Substitutions in a minibinder against an HU domain-containing protein

The target is an HU domain-containing protein from Bacteroidetes bacterium HGW-Bacteroidetes-17.

Target sequence: MSLLYKVSAIISHFDPVQKTRYIARPCNRTIIDTDQMSRIIAERSTLSRADIAATLYAFEELIPELLLQNYSLHLKPLGIFSLSFKSKTEDDAEKVNAGSISEIKLQFRPDTKLKKEINKAKLQKG

Starting minibinder: SAERRRRDIARLRRPRREIVRGRRAFRRSAGDDEEGRRIAANAVELMTSAIEFIDEAIRRKEAEQQ

Predicted structure:
Amino acid sequence: MSLLYKVSAIISHFDPVQKTRYIARPCNRTIIDTDQMSRIIAERSTLSRADIAATLYAFEELIPELLLQNYSLHLKPLGIFSLSFKSKTEDDAEKVNAGSISEIKLQFRPDTKLKKEINKAKLQKG
Amino acid sequence: SAERRRRDIARLRRPRREIVRGRRAFRRSAGDDEEGRRIAANAVELMTSAIEFIDEAIRRKEAEQQ
Repeated sequence: MSLLYKVSAIISHFDPVQKTRYIARPCNRTIIDTDQMSRIIAERSTLSRADIAATLYAFEELIPELLLQNYSLHLKPLGIFSLSFKSKTEDDAEKVNAGSISEIKLQFRPDTKLKKEINKAKLQKG
Repeated sequence: SAERRRRDIARLRRPRREIVRGRRAFRRSAGDDEEGRRIAANAVELMTSAIEFIDEAIRRKEAEQQ
């Protein structure tokens, strides 16, 4: 079980020599959707795939429903889902309104337990 | 309004019902091996957290009836 990386070349504009440098980047990730997740969980339990899928779809529905009602969601043991946004600056406090707001972003902050598990990742060149 | 509040609560109760059902199923199905037990325990913890959050949201909506 390994997190895969590839070597990529970059040139830093802040490097006065402008020598080519190299960085690791993620590569070759596989995407697992809700149906595939349900199958994996079912194979490791006595649960029906359909029951697992119904539960997972309920989570998919719940998350945006609550976020758009001005909640931040702390779903243990995963972490905190929240919305943030950017605001342009105005000359007067009275000019600040919804029109000043743009770029609503979904943010996720993992719980410490999850971060510790991720930090155990084995790395492998892919 | 009262109508919007009732609608918001109903939208929370629907996923709550499915998550409660799923949690019960995972509690019942904890396997005999370590991997199965770990999966079930993590799933139960996650579903419990979601249920607690839903219940807090419903309580807040009900308090707005005043």

Nothing here is measured in a lab: every structure is computed, and every effect is judged by how a predictive model rates the interface.

What happens when the starting binder takes R21Y in its first helix and A50E in its second? The variant scores below the start, which stays the parent sequence. A positive side chain becomes aromatic and a small one becomes acidic, but neither design is placed reliably on the target, so contacts cannot explain the difference.

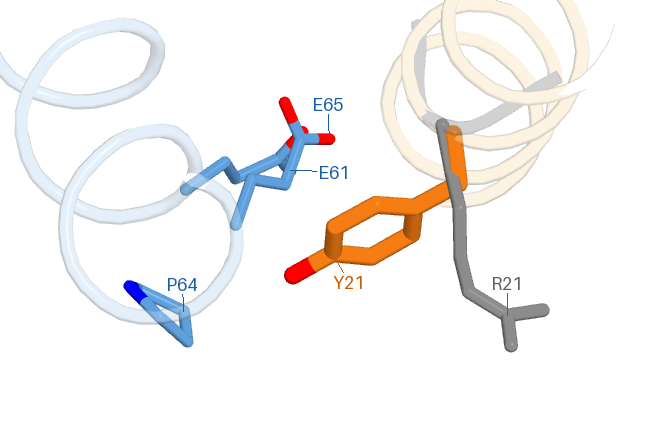
R21Y near target Glu61, Pro64 and Glu65, with the old binder laid onto the new pose, the old side chain gray, the new one orange and target residues blue. In every panel, a dashed line is a polar contact in that particular model; the text goes by what most predictions agree on, which may be fewer bonds.

How about A25W in the first helix with I39Q in the second? This pair is computed to be unfavorable. It adds a bulky ring and makes a hydrophobic position polar, but the binding mode remains uncertain and offers no explanation.

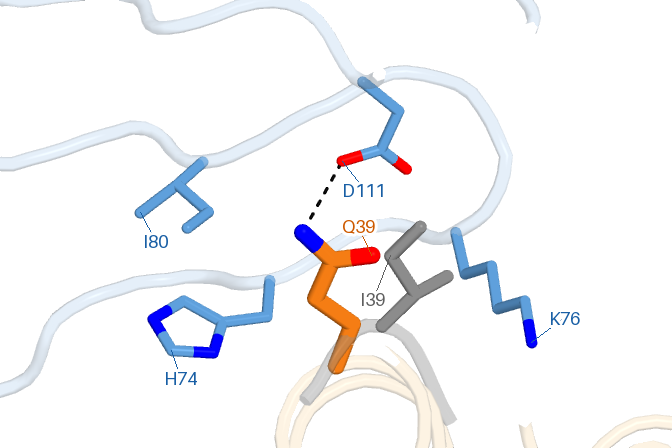
I39Q near target His74, Lys76, Ile80 and Asp111, with the old binder laid onto the new pose.

What does A25K do alongside K61N, near the end of the second helix? Predicted affinity increases greatly, and this variant becomes the parent sequence. The binder now has a well-defined placement, in which its Lys25 forms a salt bridge with target Asp51 and its Asn61 grazes target Gln69. The charge pair plausibly anchors the first helix, although the two substitutions arrive together and neither can take sole credit.

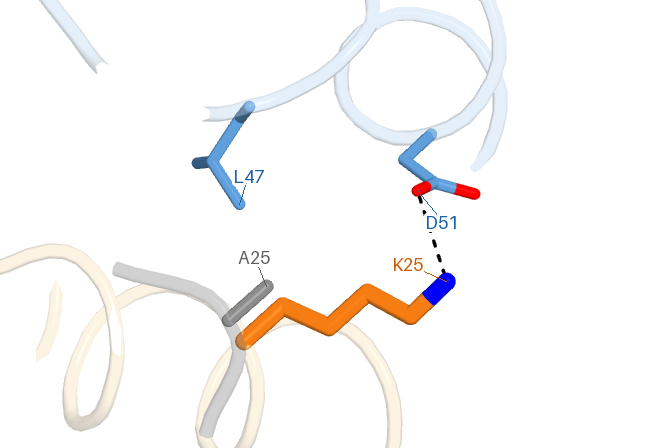
A25K beside target Leu47 and Asp51.

What follows from K25H and F26V, neighbors in the first helix? The modelled interface deteriorates sharply, and the placement becomes uncertain again. In the parent sequence, Lys25 pairs with target Asp51 while Phe26 lies against target Ile41 and Leu47. Histidine is shorter than lysine and usually neutral, and valine has less reach than phenylalanine, so either loss could be responsible.

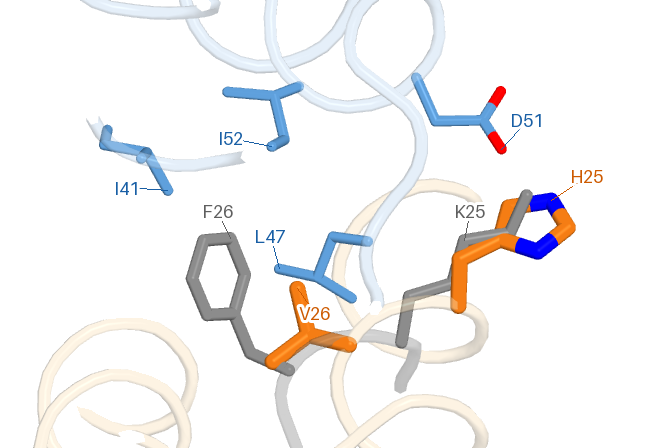
K25H and F26V with target Ile41, Leu47, Asp51 and Ile52.

And I19V alone, also in the first helix? It scores far below the parent sequence. Binder Ile19 rests on target Ala58 and Phe59, whereas valine only skims those residues and Leu62. Binder Glu18 also loses its contact with target Ala58. This hydrophobic patch appears sensitive to the removal of a single carbon.

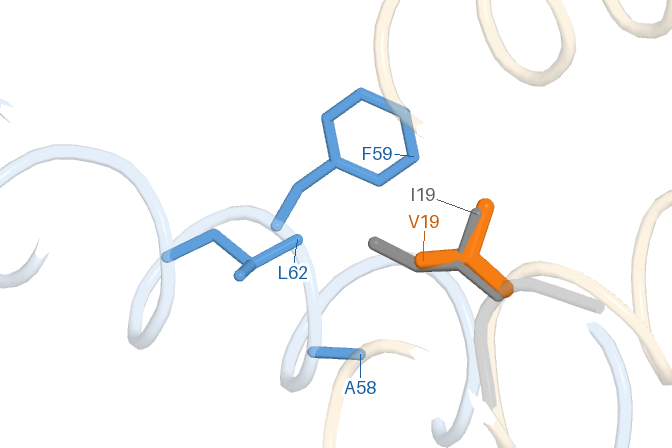
I19V facing target Ala58, Phe59 and Leu62.

How does the second helix respond to S49D? The substitution is computed to be strongly unfavorable, leaving no dependable binding mode. Binder Ser49 sits against target Leu75 and hydrogen-bonds to the backbone of target Lys76. Aspartate is larger, charged and unable to donate a hydrogen bond as a hydroxyl can, which probably suits this close approach poorly.

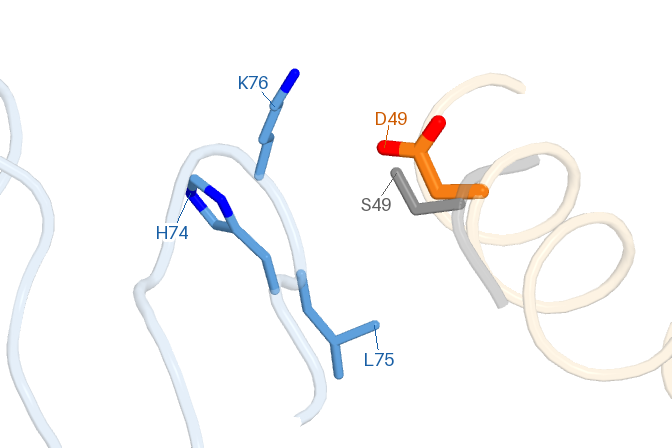
S49D alongside target His74, Leu75 and Lys76.

What if G22N in the first helix is combined with E56H in the second? Predicted affinity decreases steeply. Binder Gly22 and Glu56 only brush target Thr55 and Tyr71, respectively, and their replacements hydrogen-bond to those same partners. Binder Ser29 also gains a hydrogen bond to target Thr46. However, binder Pro15 loses target Glu61, and binder Phe26 loses target Ile41. Perhaps a side chain at position 22 shifts the helix, costing more than the new bonds return.

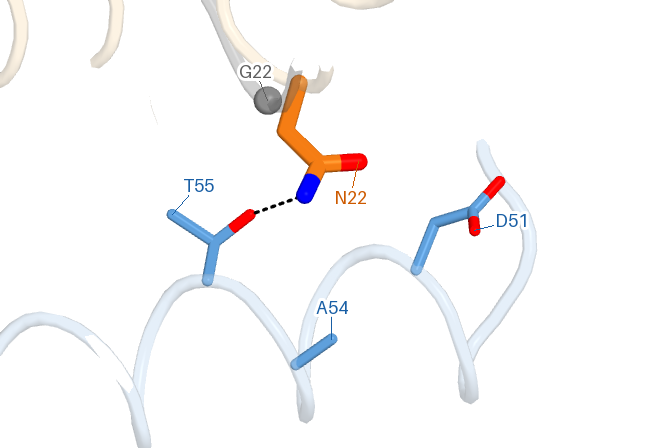
G22N opposite target Asp51, Ala54 and Thr55.

Where does D8Y, early in the first helix, leave the design? It scores below the parent sequence. Binder Asp8 contacts target Gln69 and lies near the like charge of target Glu65. Tyrosine keeps the contact and removes the repulsion, and binder Arg11 gains a salt bridge to that glutamate. Yet binder Leu12 and Glu18 part from target Leu66 and Ala58, respectively, and the lost packing may outweigh the electrostatic gain.

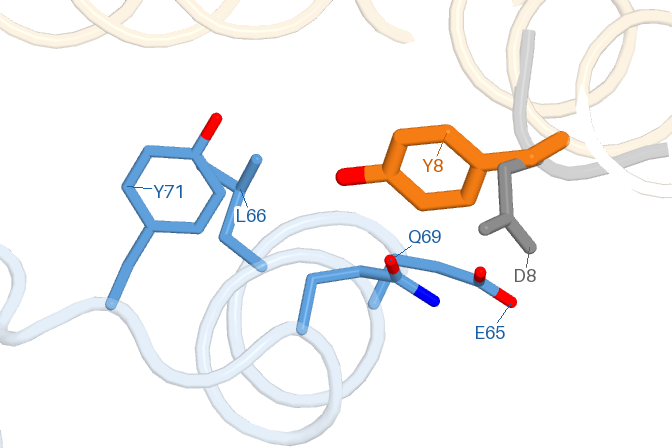
D8Y among target Glu65, Leu66, Gln69 and Tyr71.

What about D8E paired with A50R? The modelled interface deteriorates severely, and the binder has no reliable placement. Glutamate retains the negative charge that sat near target Glu65, while arginine puts a long, charged chain where binder Ala50 met target Phe59. Crowding at that hydrophobic contact seems the likelier cause, but this variant cannot separate the two.

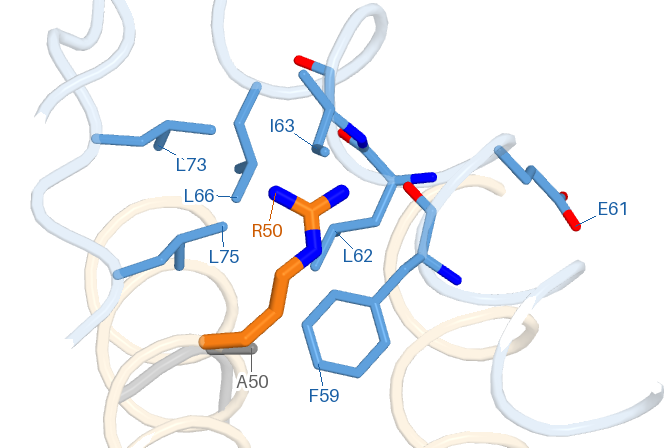
A50R near target Phe59, Leu62, Leu73 and Leu75, with the variant laid onto the earlier design's pose.

How do E18N in the first helix and F53Y in the second fare? Predicted affinity decreases. Binder Glu18 leans on target Ala58, while asparagine makes only glancing contact with target Ala54, Thr55 and Ala58. Binder Phe53 lies against target Tyr71, Leu73 and His74; tyrosine keeps the packing with Tyr71 and Leu73 and hydrogen-bonds to the target backbone at Ser72 and His74. Looser packing or the cost of burying a hydroxyl may offset those bonds.

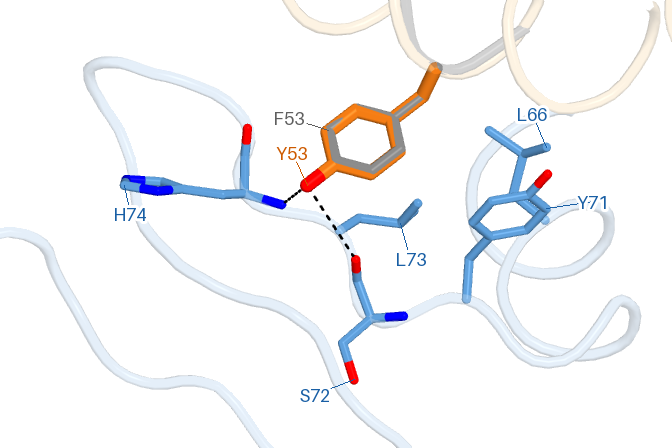
F53Y with target Leu66, Tyr71, Ser72, Leu73 and His74.

What is the effect of E45L in the second helix? It is computed to be unfavorable. Binder Glu45 lies along target Lys76 and Pro77, but leucine keeps only the proline contact. Although binder Glu35 now reaches target Arg44, an acidic side chain is probably the better neighbor for the target's lysine.

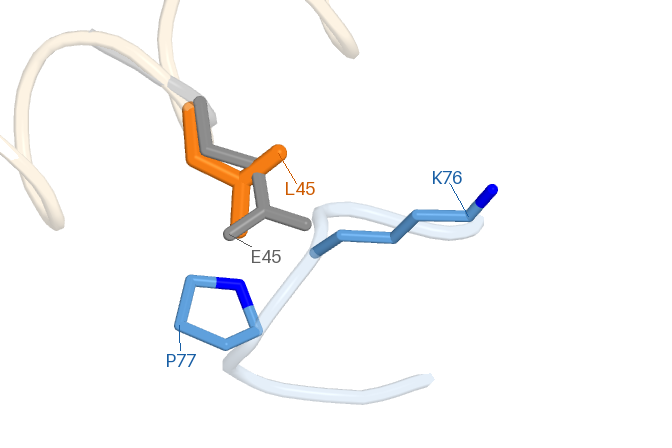
E45L next to target Lys76 and Pro77.

One position along, what does L46F bring? The modelled interface deteriorates. Binder Leu46 nestles against target Phe59, Leu75 and Lys76, and its backbone hydrogen-bonds to that of Lys76. Phenylalanine retains target Phe59 and Leu75 and reaches Leu78, but gives up Lys76 entirely. The larger ring may push the backbones apart.

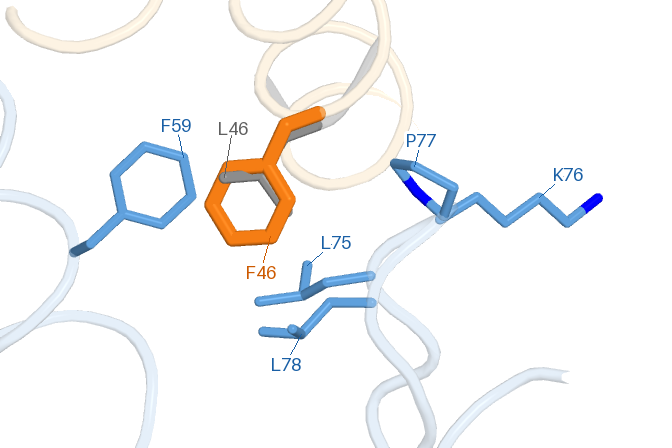
L46F among target Phe59, Leu75, Lys76, Pro77 and Leu78.

Suppose the second helix takes S49T and A50I together: what then? The variant scores far below the parent sequence and cannot be positioned with confidence. Binder Ser49 had fitted against target Leu75 and the Lys76 backbone, and binder Ala50 against target Phe59. Both replacements branch close to the backbone, where room may be scarce. Every larger residue tried at position 50 accompanies a loss, though always with another substitution.

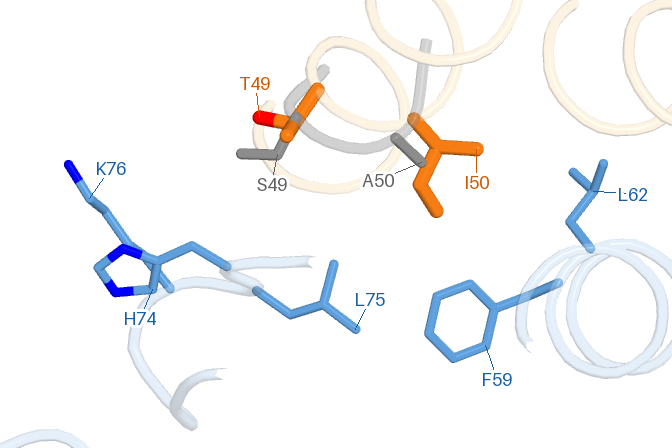
S49T and A50I with target Phe59, Leu62, His74, Leu75 and Lys76.

What happens with F53L on its own? Predicted affinity increases greatly, and the substitution joins the parent sequence. Where binder Phe53 met target Tyr71, Leu73 and His74, leucine settles against target Leu73 and Leu75, while binder Ser49 loses its packing with Leu75. A compact aliphatic side chain seems to fit these strand leucines better than a ring, which is consistent with the earlier tyrosine variant.

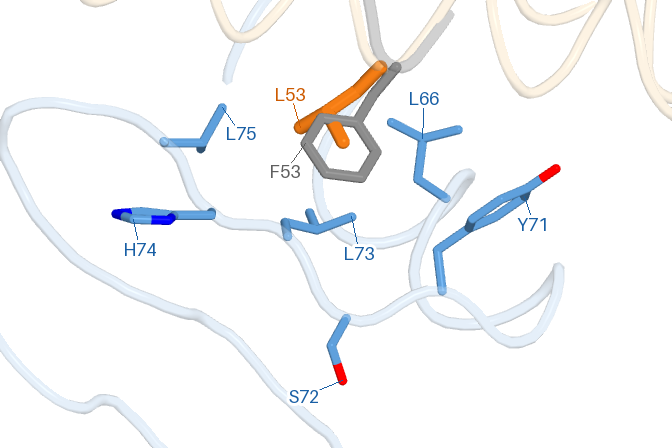
F53L beside target Tyr71, Leu73, His74 and Leu75.

How does the design respond to P15I in the first helix and D32K in the connecting loop? The modelled interface improves, and both substitutions are carried forward. Binder Ile15 keeps proline's contacts with target Glu61 and Leu62 and adds Ala58; removing proline may also steady the helix. Binder Asp32 had no consistent partner, but lysine lies against target Arg44 and Ser45, with a hydrogen bond between its backbone and that of Arg44.

Nearby, binder Asp33 forms a salt bridge with target Arg44, and binder Glu35 takes over from Ile39 in touching that arginine. Binder Arg11 pairs with target Glu65, while binder Asp8 and Leu12 lose target Gln69 and Leu66, respectively. The gain could come from either substitution or both.

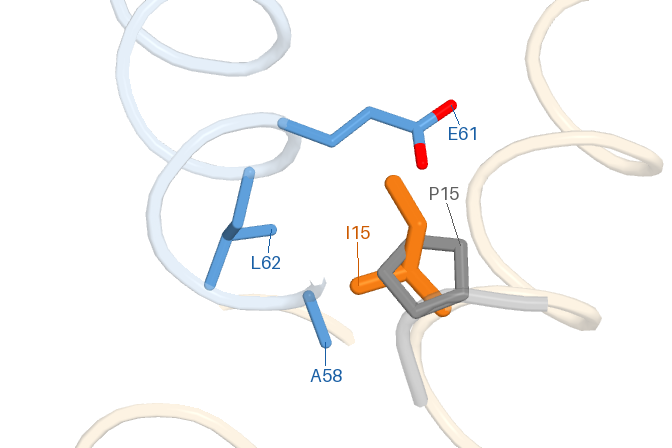
P15I facing target Ala58, Glu61 and Leu62.

What comes of I15V together with R60D, late in the second helix? Predicted affinity is essentially unchanged, so the parent sequence stays. Valine reaches target Ala58, Glu61 and Leu62 just as isoleucine does, suggesting that either branched residue serves. Binder Asp60 hydrogen-bonds to target Tyr71, which arginine only grazed. Binder Lys25 and Glu56 gain contact with target Leu47 and Tyr71, respectively, but binder Ser49 loses a hydrogen bond to the target's His74 backbone. These changes may cancel.

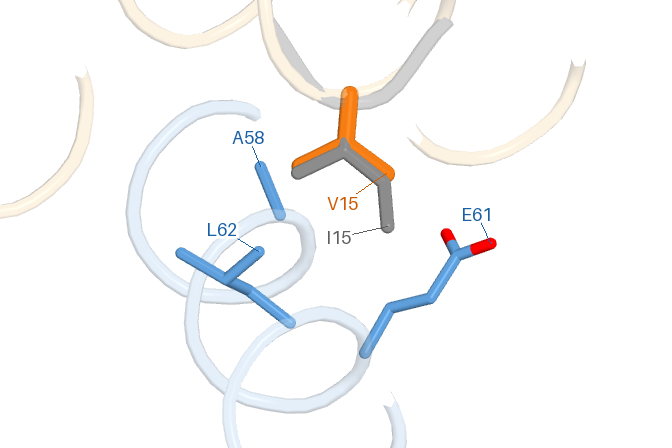
I15V with target Ala58, Glu61 and Leu62.

And what of A30R in the loop with R38E in the second helix? The variant scores about level with the parent sequence and is not kept. Binder residue 30 hydrogen-bonds to target Thr46 through its backbone in both designs, so its side chain may matter little. Binder Arg38 had no lasting contact and glutamate merely brushes target Lys113. A new salt bridge between binder Glu35 and target Arg44 brings no evident net gain.

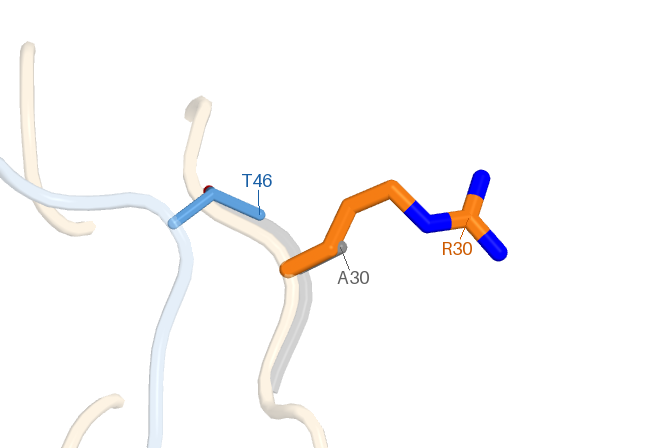
A30R beside target Thr46.

The best design overall carries P15I, A25K, D32K, F53L and K61N. It scores far above the start, and its interface is predicted with confidence.

Final sequence: SAERRRRDIARLRRIRREIVRGRRKFRRSAGKDEEGRRIAANAVELMTSAIELIDEAIRRNEAEQQ

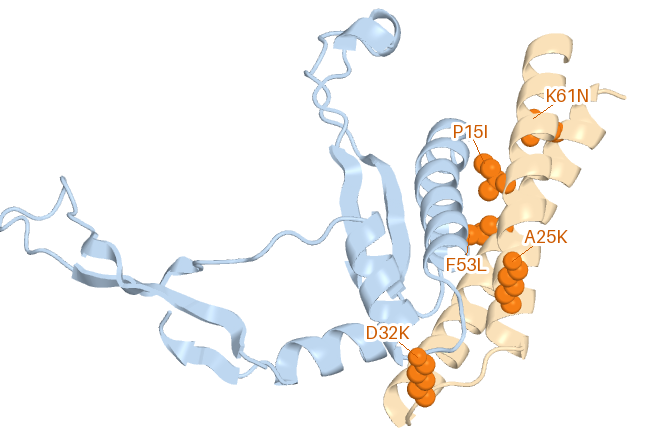
The whole final complex, with the target pale blue, the binder pale orange and the side chains that differ from the start as orange spheres.

What, then, does this target want from a binder? The predictions favor a closely fitted hydrophobic center. Binder Ile19 covers target Ala58 and Phe59, with isoleucine or valine nearby at position 15. Binder Leu46 and Ala50 also meet target Phe59, and binder Leu53 lies on target Leu73 and Leu75. Single substitutions give the clearest support for the binder's Ile19, Leu46 and Leu53, along with its small, hydrogen-bonding Ser49 against the target backbone and its Glu45 beside target Lys76.

Around that center, the predictions favor complementary charges, with binder Lys25 at target Asp51, binder Arg11 and Arg14 at target Glu65 and Glu61, and binder Asp33 at target Arg44. Binder Phe26 covers target Ile41 and Leu47, and the binder's loop backbone at positions 30 and 32 bonds to target Thr46 and Arg44. These features rest on paired substitutions or modelled contacts alone, so their individual worth is less certain.

The predictions argue against shortening binder Ile19, placing rings at positions 8, 46 or 53, or putting an acid at 49, and more tentatively against enlarging Gly22 or Ala50. Here, added hydrogen bonds and salt bridges are no guarantee of higher predicted affinity when close packing is given up to make them.